The starting design was an 82-residue minibinder that lay with its fourth helix against a largely helical face of the target, a DUF1059 domain-containing protein.

Target sequence: MKKMTCKQLGGACDLVFEAETFEEMAEMSKKHGMEMFQKNDMAHLRAMKEMKDKMQAPDAMANWYDGKRKEFNSLPEV

Starting binder sequence: GFLRNIGRSLIGAVDPEPRRAMRRVRRRGDDATVEDLAELAEALDRFVRRGRNSASARVRVAAAVSELLSWIIKLEIRERLQ

Predicted complex (target, then binder):
Amino acid sequence: MKKMTCKQLGGACDLVFEAETFEEMAEMSKKHGMEMFQKNDMAHLRAMKEMKDKMQAPDAMANWYDGKRKEFNSLPEV
Amino acid sequence: GFLRNIGRSLIGAVDPEPRRAMRRVRRRGDDATVEDLAELAEALDRFVRRGRNSASARVRVAAAVSELLSWIIKLEIRERLQ
């Protein structure tokens, strides 16, 4: 079981996700982000715009995702 | 920019439908229409549904990245309609 926050995963808030695998955590984070997008939460929309602005290179999304997986793997169990 | 490079890292792992739609958007760049973007987002969402539970880890990763890409495209659509 590891912990990461919404902000750590590219979002805008301090919501904590707990999961056994990175894949589970990424799914929780995506679901939260989609809810915020649908509700027009301005802080999360700004975070998504910042992410889009950083995604100018061909492999940027895949590299970002892999970087978050490595970050998860380096965290202690809780 | 973003649209001219969209999806390059996904090419070998996604279905033909989203691949074709990505090619169209990349070719058009800033001339891509809201319709082009919506078609791509829908094609990616269909691939995500197929690939999220695939036995292949490569396909599962591609589906996860495709889902993120789909939502960023929806943000682009929203910005254009402002």

Along that helix, binder Val65, Leu68, Leu69, Trp71, Ile72 and Leu75 covered a surface rich in methionine and aromatic residues. Binder Glu67 formed a salt bridge with target Lys30, while binder Glu76 and Glu79 paired with target Lys52. The binder's N-terminal loop and first helix rested against the target loop from Met55 to Asp59. All structures and outcomes described here were computed, and none was measured in an experiment.

## Variant 1: positions 6 and 28

Serine was put in place of Ile6 in the binder's N-terminal loop, and leucine in place of Arg28 in its second helix. Neither original residue touched the target consistently. In this variant, predicted recognition of the target was about equal to that of the starting design, which remained the running best. Ser6 met target Ala57 and nearby residues gained contacts, but two hydrogen bonds to target Gln56 disappeared, perhaps an even trade. Leu28 made no steady contact.

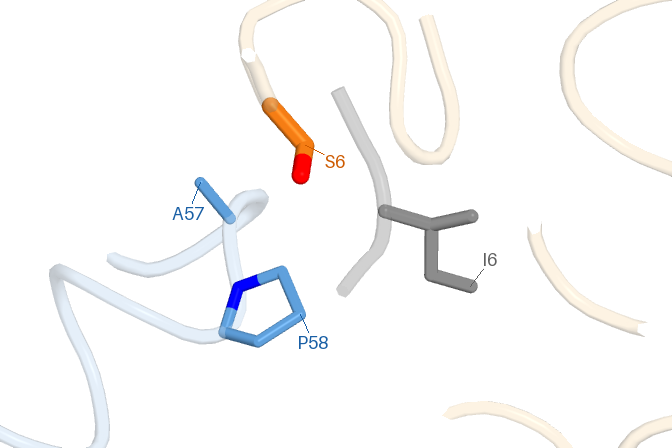
Serine (orange) in place of Ile6 (gray) near target Ala57 and Pro58 (blue), with the old binder laid onto the new pose. Throughout, dashed lines are the polar contacts of just the one model drawn; some don't hold up in repeat predictions, and the text doesn't count them.

## Variant 2: position 58

Proline went in place of binder Arg58, a fourth-helix residue with no lasting target contact. The predicted binding outcome, compared with the running best, was a wash, and the substitution was dropped. Pro58 also found no partner, although binder Arg60 gained a salt bridge to target Glu23. Proline often disrupts helices, but may have been tolerated so early in this one.

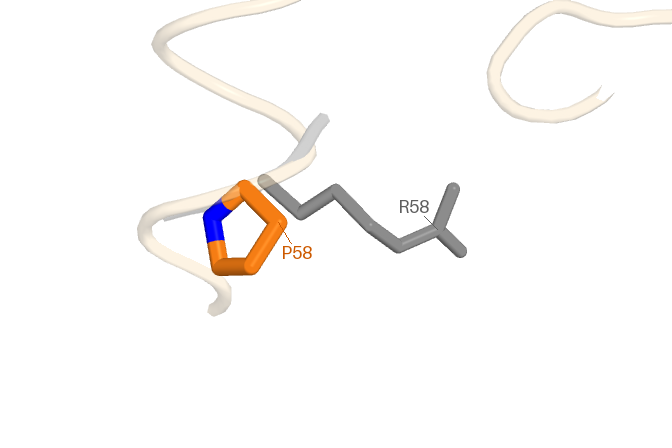
Proline in place of binder Arg58, with no target residue near enough to draw.

## Variant 3: positions 67 and 71

The binder received lysine in place of Glu67, the partner of target Lys30, and phenylalanine in place of Trp71, which touched target Met34 and Phe37. Modelled binding deteriorated sharply versus the running best, and no reliable pose emerged. Repulsion between the new lysine and target Lys30 is plausible, but neither substitution was tested alone.

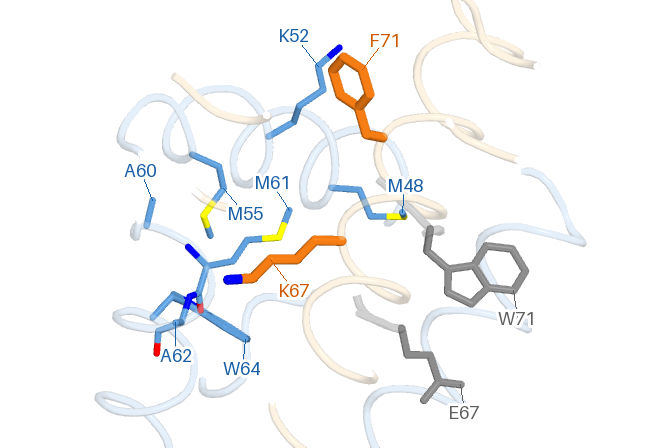
Lysine in place of Glu67 and phenylalanine in place of Trp71, overlaid on the earlier pose with target Met48, Lys52, Met55, Met61 and Trp64.

## Variant 4: position 52

Glycine stood in place of Arg52, which only grazed target Glu27 from the binder's third helix. Predicted recognition was far poorer than in the running best, and the binder could not be placed confidently. So marginal a contact hardly explains the loss. Glycine's flexibility may instead have destabilized the helix.

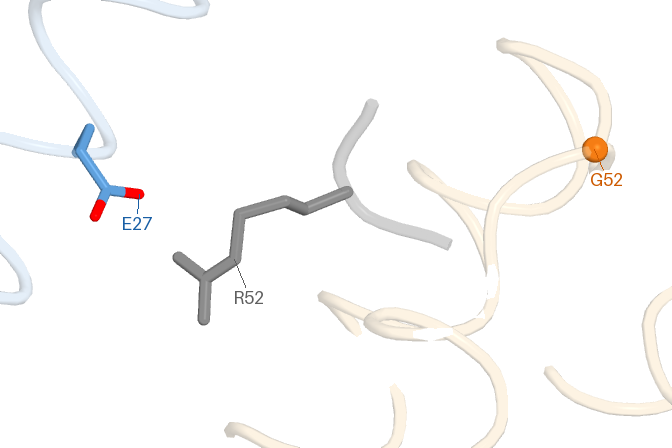
Glycine in place of Arg52, overlaid on the earlier pose near target Glu27.

## Variant 5: position 2

Aspartate was put in place of binder Phe2, which lay against target Lys52 and Met55 and made a backbone hydrogen bond to target Gln56. Against the running best, the computed outcome was a large loss. The complex had no dependable arrangement, possibly because a small, charged side chain could not anchor the loop as the nonpolar ring had.

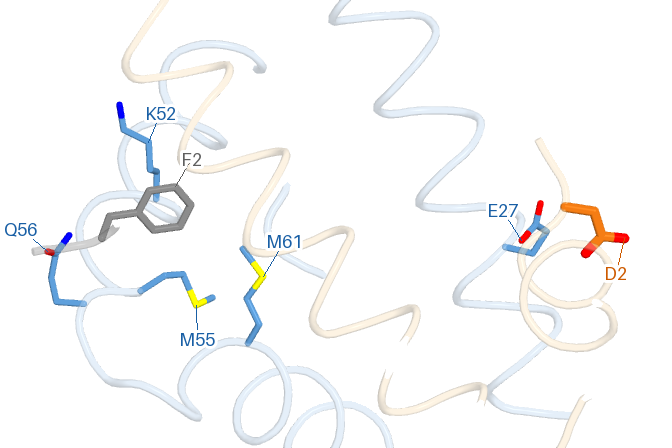
Aspartate in place of Phe2, overlaid on the earlier pose near target Lys52, Met55 and Gln56.

## Variant 6: position 72

Phenylalanine went in place of binder Ile72, which contacted target Met51 and Lys52. Predicted binding improved, and this variant became the running best. The ring kept both contacts and also reached target Met55 and Met61. Flexible methionine side chains mold well around aromatic rings, so fuller packing of this patch probably accounted for the gain.

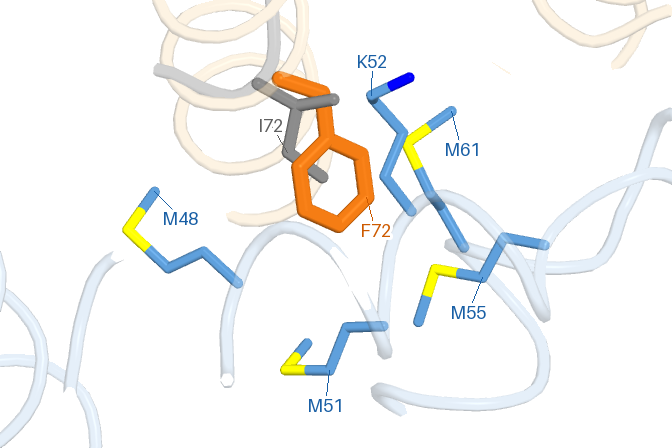
Phenylalanine in place of Ile72 among target Met48, Met51, Lys52, Met55 and Met61.

## Variant 7: positions 65 and 75

The binder carried glutamate in place of Val65, which touched target Met61, Ala62 and Tyr65, and serine in place of Leu75, which touched target Phe37, Met48 and Lys49. Recognition was predicted to be much poorer than in the running best, with no convincing pose. Putting polar groups into two largely nonpolar sites was probably costly, though the share of each is unknown.

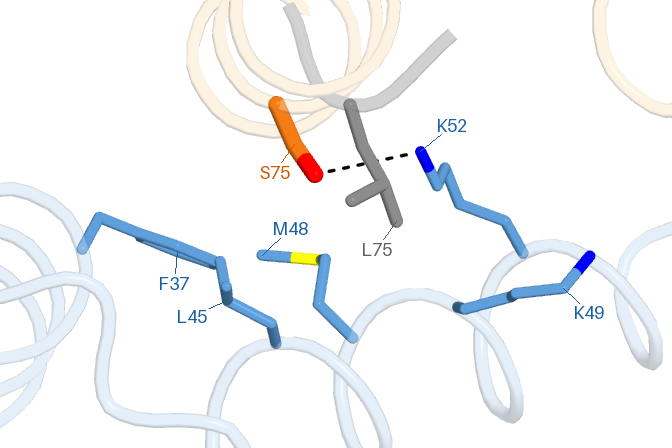
Serine in place of Leu75 near target Phe37, Leu45, Met48 and Lys49.

## Variant 8: position 68

Phenylalanine stood in place of binder Leu68, then in contact with target Met55, Met61 and Trp64. The modelled outcome relative to the running best was a loss. The ring lay against target Lys30, Trp64 and Tyr65, having left both methionines, and binder Trp71 lost target Phe37. A rigid ring apparently fitted this space less well than leucine.

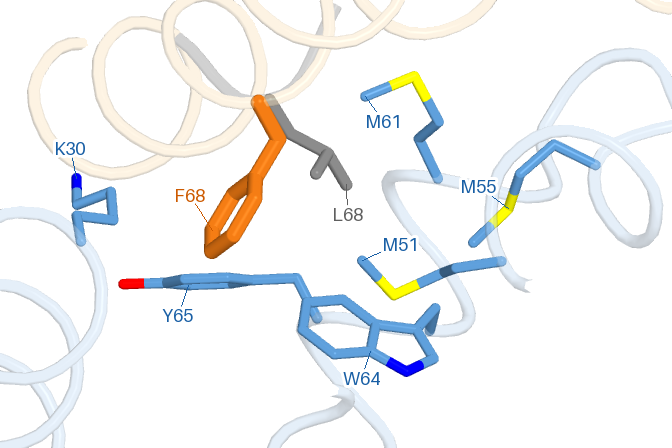
Phenylalanine in place of Leu68 near target Lys30, Met55, Met61, Trp64 and Tyr65.

## Variant 9: positions 61 and 65

The binder received arginine in place of Val61, which touched target Tyr65, and leucine in place of Val65, which touched target Met61, Ala62 and Tyr65. Computed binding improved over the running best, and both substitutions were carried forward. Arg61 formed a salt bridge with target Asp66, while Leu65 kept valine's partners. The charge pair, the larger aliphatic side chain or both could have been responsible.

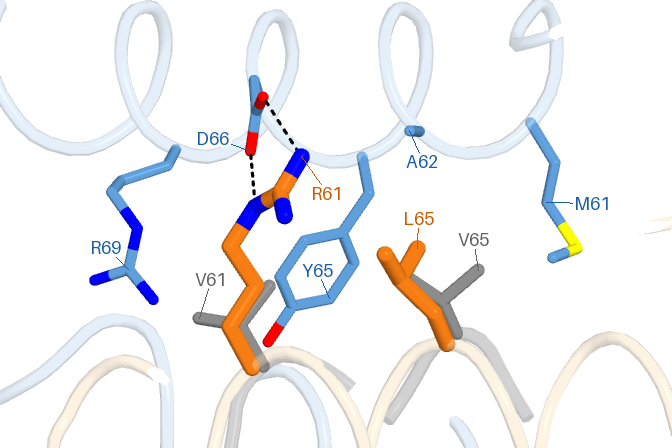
Arginine in place of Val61 and leucine in place of Val65 near target Met61, Ala62, Tyr65 and Asp66.

## Variant 10: position 65

Tyrosine was put in place of binder Leu65, which sat against target Met61, Ala62 and Tyr65. In this variant, predicted recognition fell far below that of the running best. The new tyrosine hydrogen-bonded to target Asp66 but lost target Met61, suggesting that a polar bond could not make up for snug aliphatic packing.

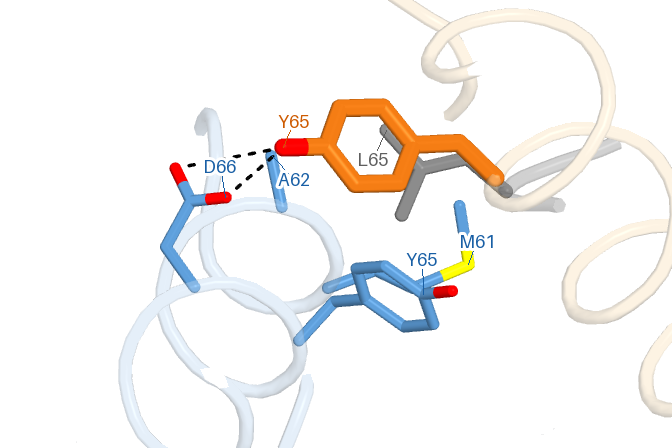
Tyrosine in place of Leu65 near target Met61, Ala62, Tyr65 and Asp66.

## Variant 11: position 71

Glutamine went in place of binder Trp71, which by then covered target Gly33, Met34, Phe37 and Met48. The predicted outcome was a gain over the running best, and glutamine was retained. Gln71 touched only target Met34, but binder Ala64 gained a backbone hydrogen bond to target Lys30, and binder Leu68 also met that lysine. Removing the bulky indole may have let the helix settle more favorably.

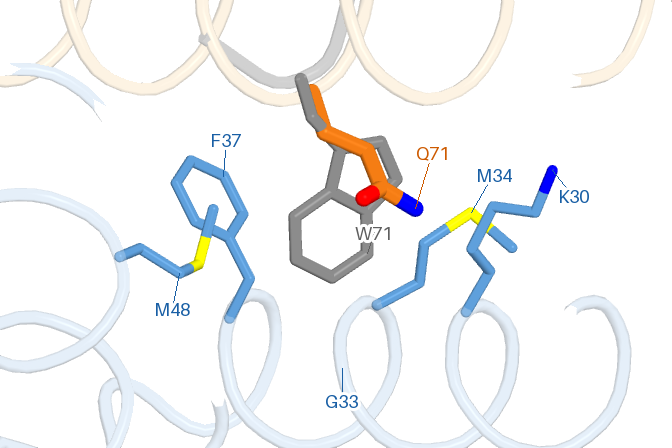
Glutamine in place of Trp71 near target Lys30, Gly33, Met34, Phe37 and Met48.

## Variant 12: position 5

Valine stood in place of binder Asn5, which lay along target Gln56, Ala57 and Pro58 and hydrogen-bonded to the backbone of the first. Modelled binding held steady versus the running best, so asparagine stayed. Valine touched the same residues without the hydrogen bond, which therefore seemed dispensable.

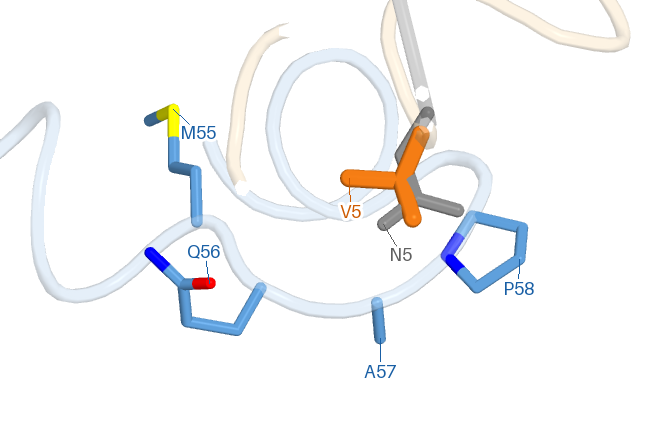
Valine in place of Asn5 beside target Gln56, Ala57 and Pro58.

## Variant 13: positions 72 and 79

The binder carried tyrosine in place of Phe72, which occupied the target's methionine patch, and tryptophan in place of Glu79, which paired with target Lys49 and Lys52. Expected recognition was far poorer than in the running best. The pose shifted, Tyr72 exchanged target Met61 for Met48, and binder Leu68 lost target Met61 and Trp64. Trp79 touched target Lys49 but could form no salt bridge. A hydroxyl in a nonpolar site and the lost charge pairs were both plausible causes.

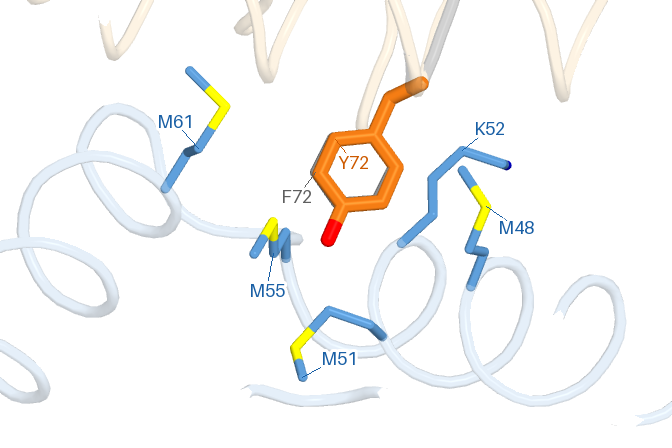
Tyrosine in place of Phe72 among target Met48, Met51, Lys52, Met55 and Met61.

## Variant 14: position 71

Isoleucine was put in place of binder Gln71, which touched target Met34. The computed outcome against the running best was a wash, and glutamine remained. Ile71 contacted target Lys30 and Met34. Since polar and nonpolar residues served about equally, being smaller than tryptophan probably mattered more than polarity.

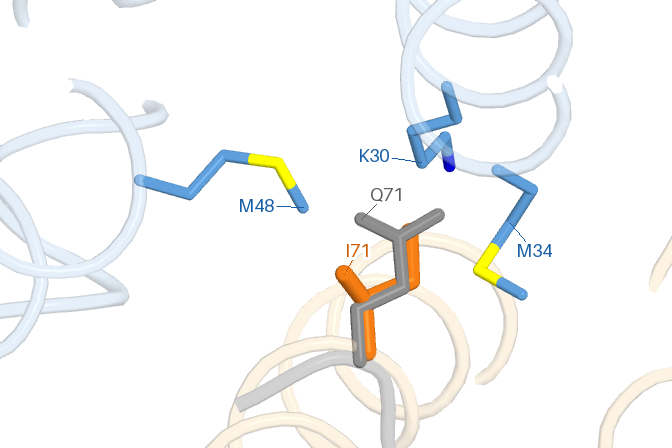
Isoleucine in place of Gln71 near target Lys30, Met34 and Met48.

## Variant 15: position 9

Aspartate went in place of Ser9, whose backbone hydrogen-bonded to target Asp59 from the binder's first helix. Predicted binding deteriorated versus the running best. Asp9 instead touched target Ala62 and bonded to its backbone, while binder Asn5 lost target Ala57. Repulsion from target Asp59 may have displaced this segment.

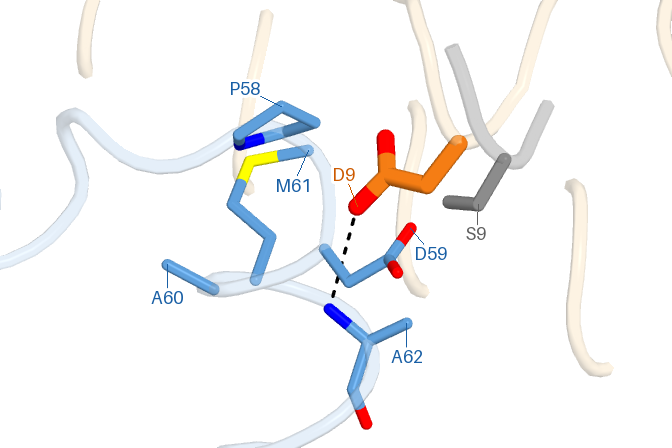
Aspartate in place of Ser9 near target Pro58, Asp59 and Ala62.

## Variant 16: position 74

Arginine stood in place of binder Lys74, which rested on target Phe37. Modelled recognition roughly matched that of the running best, and lysine was kept. Arginine met the same ring, presumably because either long side chain could lay its hydrocarbon portion against it.

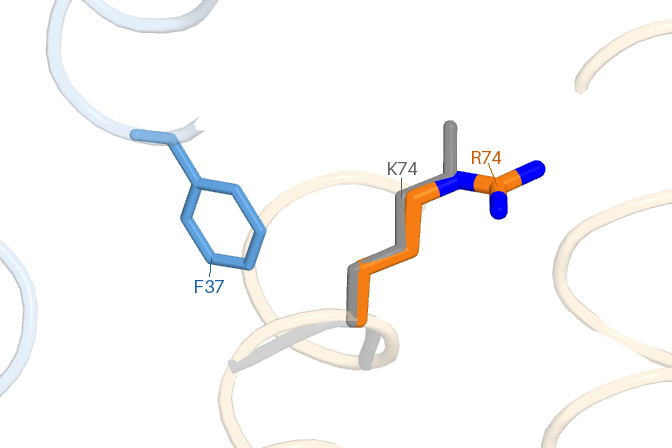
Arginine in place of Lys74 beside target Phe37.

## Variant 17: position 61

Proline was put in place of binder Arg61, the salt-bridge partner of target Asp66. With the running best as the point of comparison, the predicted outcome was a loss. Pro61 had no consistent target contact. Because proline could also have distorted the helix, the loss cannot be assigned to the missing salt bridge alone.

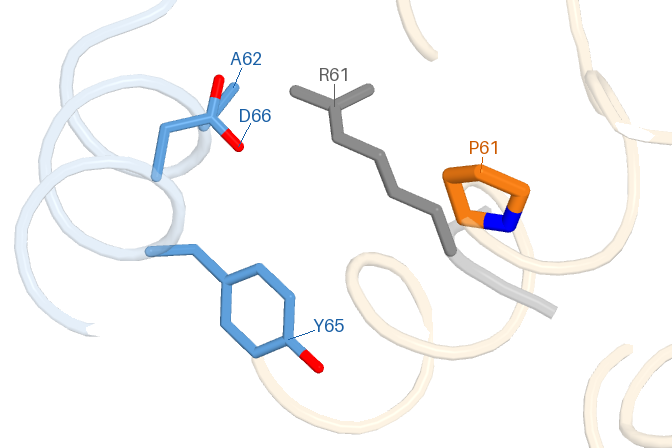
Proline in place of Arg61 near target Ala62, Tyr65 and Asp66.

## Variant 18: positions 52 and 64

The binder received asparagine in place of Arg52, which grazed target Glu27, and glutamine in place of Ala64, which touched target Tyr65 and made a backbone hydrogen bond to target Lys30. Computed binding held steady versus the running best, and neither substitution was adopted. Both new residues preserved the old contacts. Arginine thus appeared unnecessary at position 52, consistent with glycine having harmed the helix itself.

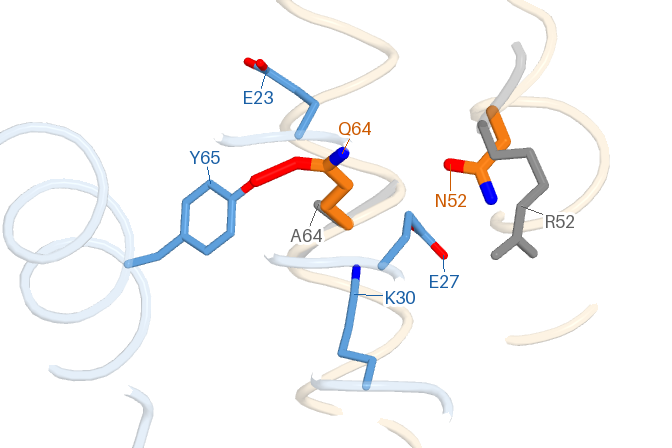
Asparagine in place of Arg52 and glutamine in place of Ala64 near target Glu23, Glu27, Lys30 and Tyr65.

## The final design and the target's preferences

The best design overall was variant 11, which carried arginine in place of Val61, leucine in place of Val65, glutamine in place of Trp71 and phenylalanine in place of Ile72. Its predicted binding was far better than that of the start, and its interface was modelled with confidence.

Final binder sequence: GFLRNIGRSLIGAVDPEPRRAMRRVRRRGDDATVEDLAELAEALDRFVRRGRNSASARVRRAAALSELLSQFIKLEIRERLQ

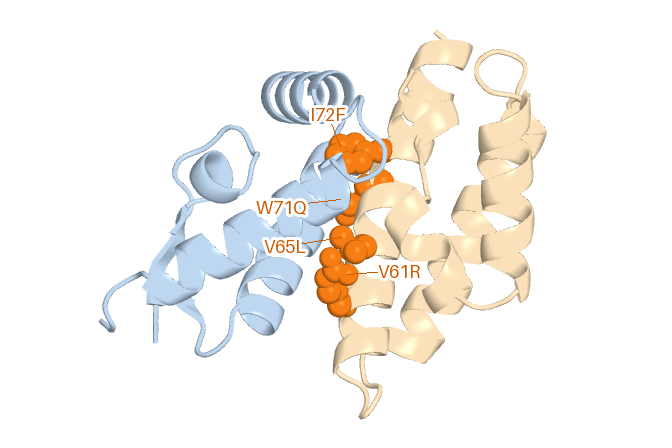
The final complex, with the target pale blue, the binder pale orange and side chains that differ from the start as orange spheres.

The predictions favored a fourth helix with a nonpolar face sized position by position: phenylalanine at binder position 72 among the target's methionines, leucines at 65 and 68, and a medium-sized residue at 71. Binder Leu69 and Leu75 completed this face, though neither was varied alone. Complementary charges bordered it, with binder Arg60 and Arg61 facing target Glu23 and Asp66, and binder Glu67, Glu76 and Glu79 facing the target's lysines at 30, 49 and 52. Outside that helix, binder Phe2 appeared to be an important anchor.

The predictions disfavored aromatic rings at binder positions 65 and 68, tryptophan at 71, aspartate at 2 or 9, glycine at 52 and proline at 61. Paired substitutions that made the nonpolar face more polar or removed a glutamate's salt bridges also fared badly. Binder positions 5 and 74 tolerated the alternatives tried, which kept their packing against the target.